# Reading a minibinder's interface with an ankyrin repeat protein

The starting design is an 83-residue minibinder that lays its strands and loops against an ankyrin repeat domain-containing protein from Bacillaceae. The structures and outcomes described here are model predictions, untested by experiment.

Target: MDYLKLLRAENVSGLDEYLETHDVNEEINEQSLLYWAVYENNFAFTQRLIHHGVNINKKDKLGRTALHIACYFGFYDIAELLLQHHAIADDTCFERASKGWDGHYQSEVIDLLREYVQ

Starting design: MVKMRTYVVLFKPVGSRSNKIFRIEMPESATDEEVGRRALEVLRANGIEVDYFATRPEESNIAAKFIVTPEGEPEFVGLVRFI

Modelled complex:
Amino acid sequence: MDYLKLLRAENVSGLDEYLETHDVNEEINEQSLLYWAVYENNFAFTQRLIHHGVNINKKDKLGRTALHIACYFGFYDIAELLLQHHAIADDTCFERASKGWDGHYQSEVIDLLREYVQ
Amino acid sequence: MVKMRTYVVLFKPVGSRSNKIFRIEMPESATDEEVGRRALEVLRANGIEVDYFATRPEESNIAAKFIVTPEGEPEFVGLVRFI
Repeated sequence: MDYLKLLRAENVSGLDEYLETHDVNEEINEQSLLYWAVYENNFAFTQRLIHHGVNINKKDKLGRTALHIACYFGFYDIAELLLQHHAIADDTCFERASKGWDGHYQSEVIDLLREYVQ
Repeated sequence: MVKMRTYVVLFKPVGSRSNKIFRIEMPESATDEEVGRRALEVLRANGIEVDYFATRPEESNIAAKFIVTPEGEPEFVGLVRFI
């Protein structure tokens, strides 16, 4: 069973089956399942991984969290979901939202992050 | 049939708080400009207005960035490496 194929097909029931025999915190191509769900802007997979107890604040080898990725891409709805489930809004989140994938300031994501600062 | 490549289109609808993505299929021979033109065509067919967007092959972290000119045409403005 190939997680990335399930993700791109948006097959949520397949994800539940996959997680019966796979660690929710495993890595594929050096990135977490949660990273890939966020990278693909897949709200349903992100939500499902959270429900399966994924480590929301897990850092990849470059020190990036799923919330950092959501901020970088300006995926507001996913950033909000992650924050509601205790993703940490740190300085890197603000840096990624301020100068993201296209170099533009993402004011809506910045405002969202301010609601959740520690 | 010509061999096809999947492209991811990253865009922000005018008035939206969030960036979004969708996928299109293009011939492997398609130029960045052809991919950009097709991407904008699909957005318009779905009633989505954008000021800019980006396209990348699904397997790549390098995207072509476009703006929409006053004449309504996509203009390539550079490459962006996603991290």

Binder residues L10, Y52, A54, V80 and F82 gather around target W101, while the binder's 17–19 loop follows the target from F73 to Y76. Salt bridges join binder K12, R23 and E58 to target E108, E40 and R8, respectively. Every substitution below is made in the binder, on the running best.

## The aromatic patch and the binder's C-terminus

What do Y52L and E58K together do to predicted binding? Nothing notable, so the starting design stays. On strand 3, L52 keeps the tyrosine's contact with target W101 and adds D102. In a loop, K58 gives up the salt bridge to target R8, while binder R56 gains one with target E40. Gains and losses may cancel.

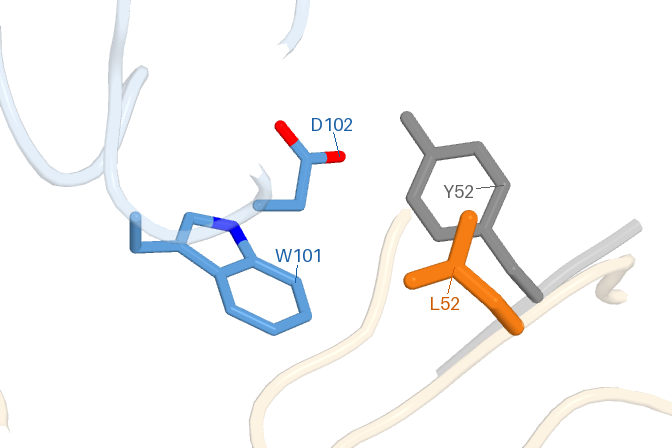
Y52L beside target W101 and D102, with the old side chain gray, the new one orange and target residues blue. The close-ups each come from a single predicted structure, whose polar contacts are dashed; the text goes by what most predictions agree on, which may be fewer bonds.

Where does the F82H variant land in predicted binding, relative to the running best? Below it. This loop phenylalanine rests against target F73 and W101; histidine keeps W101 but trades F73 for Y72. A smaller, more polar ring probably suits this aromatic patch less well.

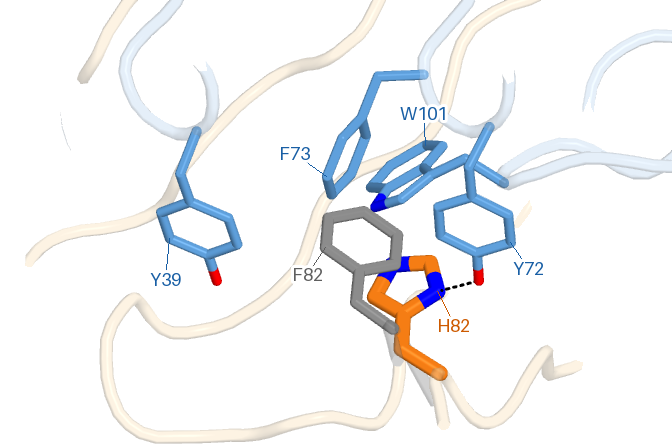
F82H with target Y39, Y72, F73 and W101.

Following A54I, how does the binder compare with the running best? It is predicted to bind worse. Both side chains touch target W101 from strand 3, but with isoleucine, binder V80 loses W101 and binder R56 loses target Y39. The extra bulk may hold these neighbours away.

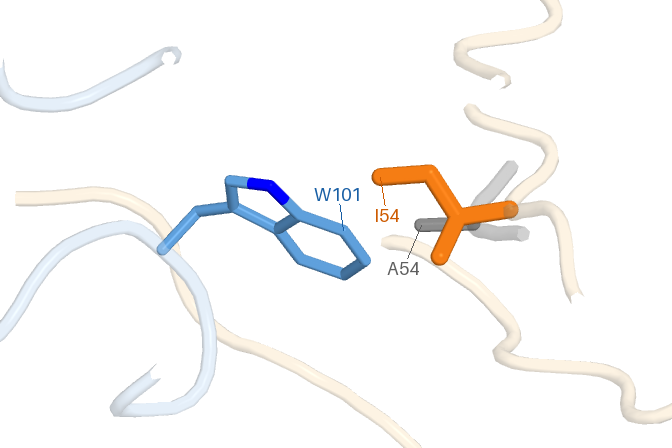
A54I against target W101.

Would I83V make the binder worse or better? Better, by prediction, and it becomes the running best. The terminal isoleucine lies against target Y72 and R96. Valine still touches Y72 and makes backbone hydrogen bonds to both, while binder F82 also reaches Y72. The change seems to let the terminus settle more closely.

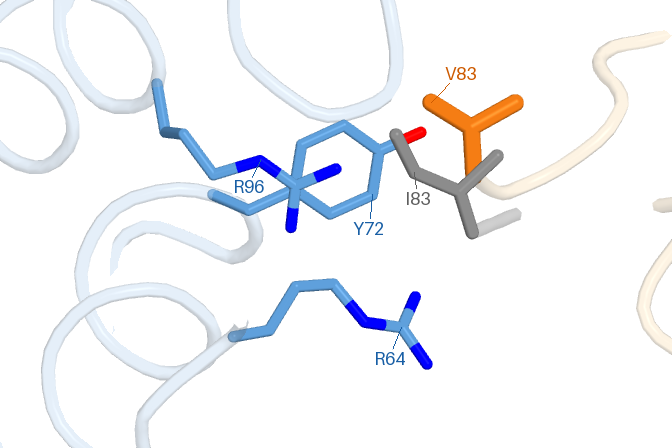
I83V with target R64, Y72 and R96.

Could you say whether V83E is favourable? It is predicted to be neutral, and valine stays. Glutamate keeps the packing and backbone hydrogen bond with target Y72, adds a backbone bond to R64, and engages R96 through a salt bridge instead. The cost of shielding a charge from water may offset the new pairing.

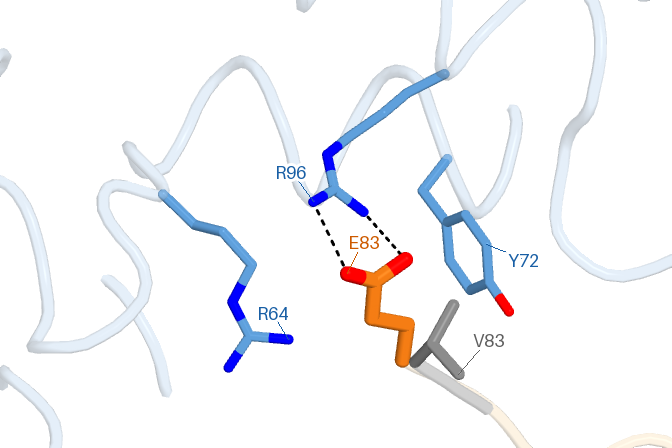
V83E with target R64, Y72 and R96.

## The binder's loops and central strands

What does S18R do to binding? It greatly weakens it in the model. The loop serine hydrogen-bonds to the backbone of target Y76. Arginine exchanges that for salt bridges with target D77 and E108, while binder K12 loses E108 and binder R17 loses Y76. The new bridges apparently cannot repay the network they displace.

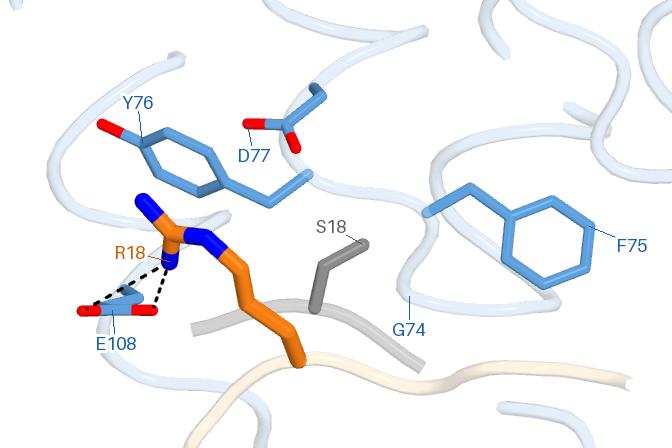
S18R with target G74, F75, Y76, D77 and E108.

Where does a design with N19G and K65Y land? Far below the running best in predicted binding. Loop residue N19 lies along target F73, G74 and F75, hydrogen-bonding to the backbone there, and K65 on strand 4 touches target W101 and pairs with D102. The variant has no reliable modelled pose, so its contacts cannot be read, and neither substitution can be singled out.

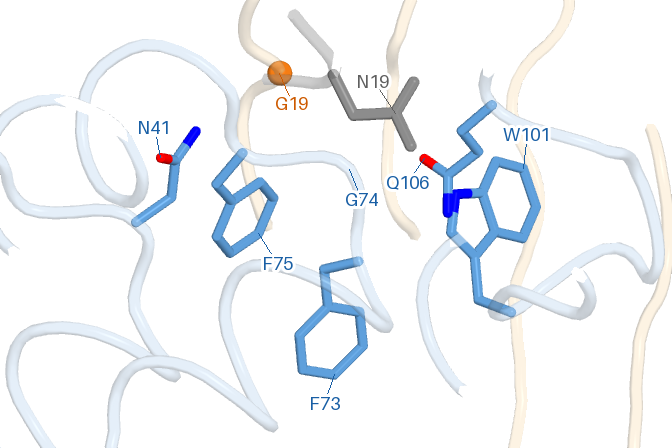
N19G with target N41, F73, G74, F75, W101 and Q106.

With A54V, how does the binder compare? It is expected to bind worse. Valine touches target W101 as alanine does, and binder R56 even gains a hydrogen bond to target Y39, so the contacts do not explain the drop. Together with A54I, it suggests little room for a branched side chain.

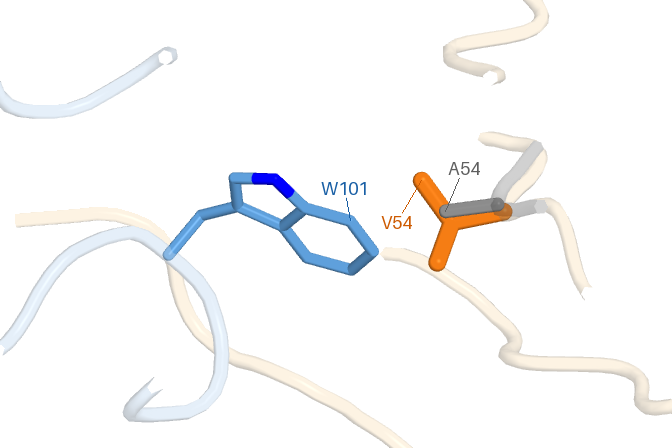
A54V against target W101.

Would E59K with K65Q make binding worse or better? Much worse, the model predicts. Loop position 59 has no consistent target contact either way. Q65 leaves target W101 and only grazes D102, losing the salt bridge, and binder Y52, R56 and V83 each lose an aromatic contact. The damage is widespread, and either substitution could contribute.

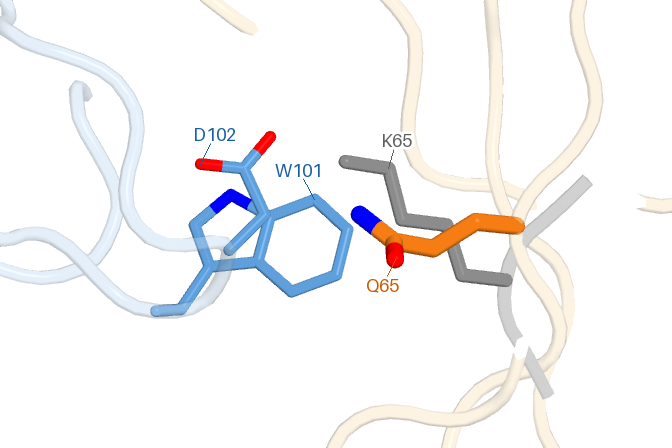
K65Q with target W101 and D102.

## The charged edges of the interface

Is the pairing of F22K and E58Q favourable? Yes, it is predicted to be, and both are carried forward in the running best. Position 22, on strand 2, makes no steady target contact before or after. Q58 still touches target R8 but swaps that salt bridge for a hydrogen bond to target E40. Binder R23 sheds its like-charge clash with R8 and gains a bridge to target E10, and binder K20 pairs with target D77. Better charge matching may explain the gain, though neither substitution is tried alone.

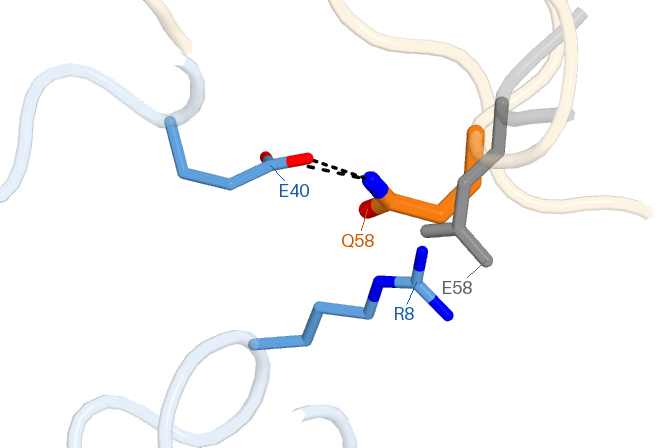
E58Q with target R8 and E40.

What does R56Q do to predicted binding? It weakens it sharply. From strand 3, arginine lies against target Y39 and pairs with E40; the shorter, neutral glutamine hardly reaches Y39 and loses the bridge. Binder Q58 also loses E40, and binder R23 loses target E10, suggesting that R56 organises this whole edge.

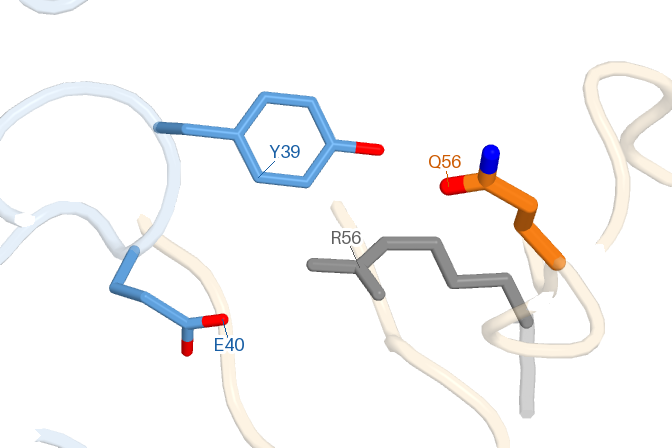
R56Q with target Y39 and E40.

Where does the K65H variant land? On par in predicted binding, so lysine stays. In the running best, K65 touches target W101 without bridging to D102. Histidine keeps that contact, which may be all the position now needs to supply.

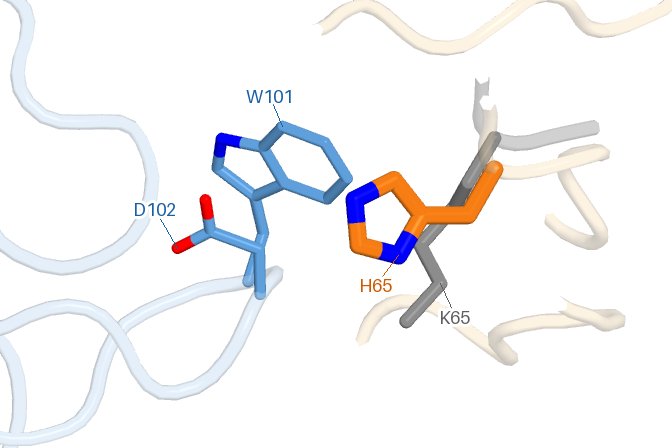
K65H with target W101 and D102.

Following K12Q and I21N, how does the binder compare? It is predicted to bind far worse. Q12, in a loop, loses the salt bridge to target E108 and only brushes Q106. On strand 2, I21 packs against target E40, N41 and F75; asparagine keeps N41 and hydrogen-bonds to the E40 backbone, but leaves F75. Losing either the charge pair or the hydrophobic contact could matter.

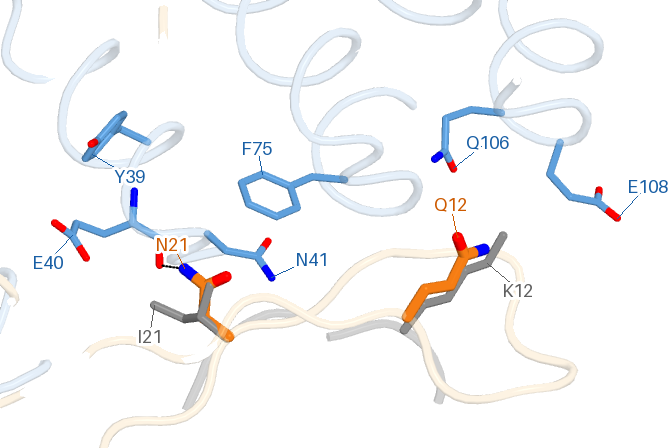
I21N and K12Q with target Y39, E40, N41, F75, Q106 and E108.

Would E59Q make the binder worse or better? Neither, in the model, and glutamate stays. Binder E59 now forms a salt bridge with target R8, which glutamine scarcely touches. That bridge may be worth little, or offset by the one binder K65 regains with target D102.

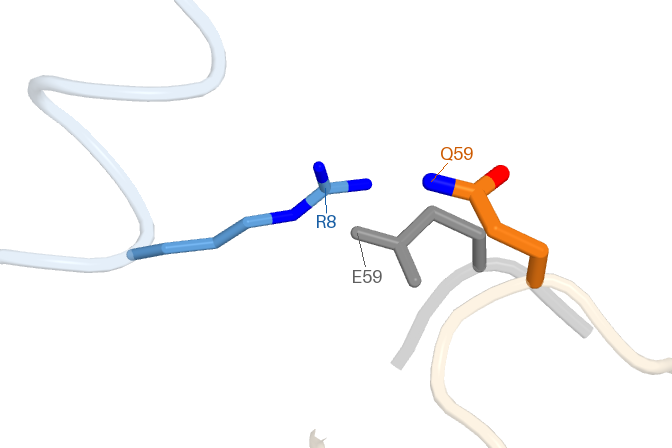
E59Q beside target R8.

## In and around strand 2

Could you say whether N19M is favourable? Yes, predicted binding improves, making this the running best. Methionine gives up asparagine's hydrogen bond to the backbone of target F73 but keeps the backbone-to-backbone bond with G74. It packs against target F73, G74, F75 and W101, and a flexible, nonpolar side chain plausibly fills this aromatic hollow better.

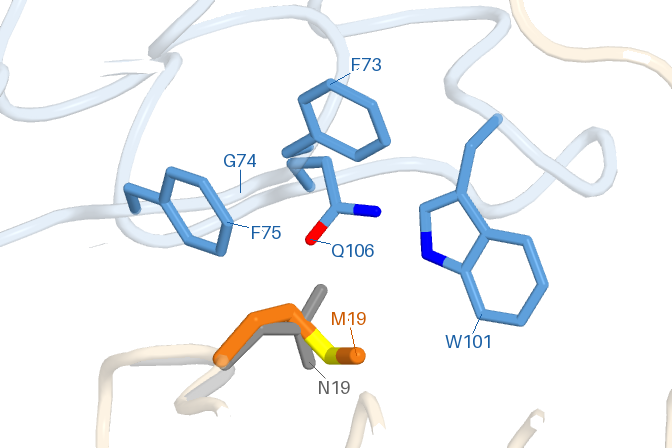
N19M with target F73, G74, F75, W101 and Q106.

What do K12D and R23L do to predicted binding? They weaken it severely and are dropped. K12D puts a negative charge where lysine pairs with target E108, and R23L removes the strand 2 arginine that bridges target E10 and E40. Repulsion and lost pairing are plausible causes, but no dependable pose emerges, and the two effects cannot be separated.

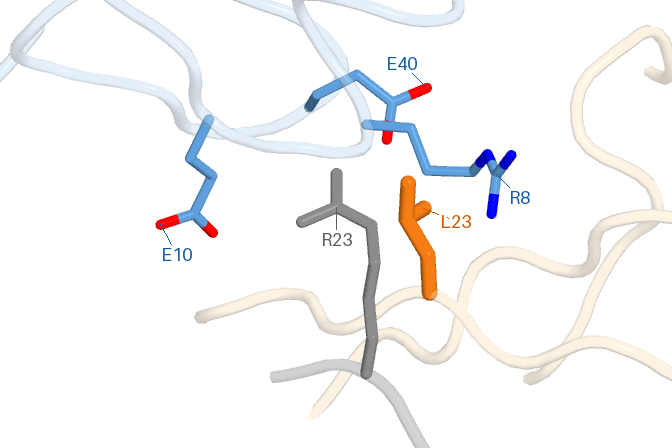
R23L with target R8, E10 and E40.

## What the target wants

The best design overall carries N19M, F22K, E58Q and I83V. It has a confidently modelled interface and is predicted to bind far better than the start.

Final design: MVKMRTYVVLFKPVGSRSMKIKRIEMPESATDEEVGRRALEVLRANGIEVDYFATRPQESNIAAKFIVTPEGEPEFVGLVRFV

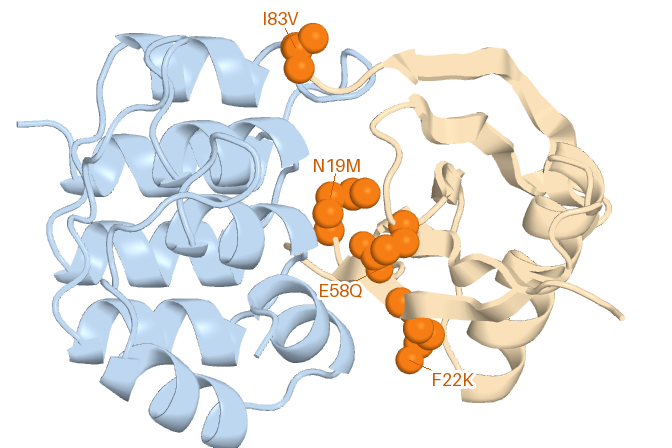
The final complex, with the target pale blue, the binder pale orange and side chains that differ from the start as orange spheres.

The predictions favor a snug nonpolar surface against target F73, F75 and W101: methionine at binder position 19, phenylalanine at 82 and a small alanine at 54, supported by L10, I21, Y52 and V80. At 83, valine or glutamate serves, each with a backbone hydrogen bond to target Y72. Lysine and histidine do equally well at 65.

Around that core, they favor positive side chains facing the target's acidic residues. The clearest case is binder R56 beside target Y39 and E40. Binder K12, opposite target E108, and R23, opposite E10 and E40, also look worth keeping, though they are changed only in pairs. Binder S18 suits the backbone of target Y76, and K22 with Q58 helps as a combination.

The predictions argue against branched bulk at binder position 54, histidine at 82, glutamine at 56 and arginine at 18, where new salt bridges come at the expense of established contacts.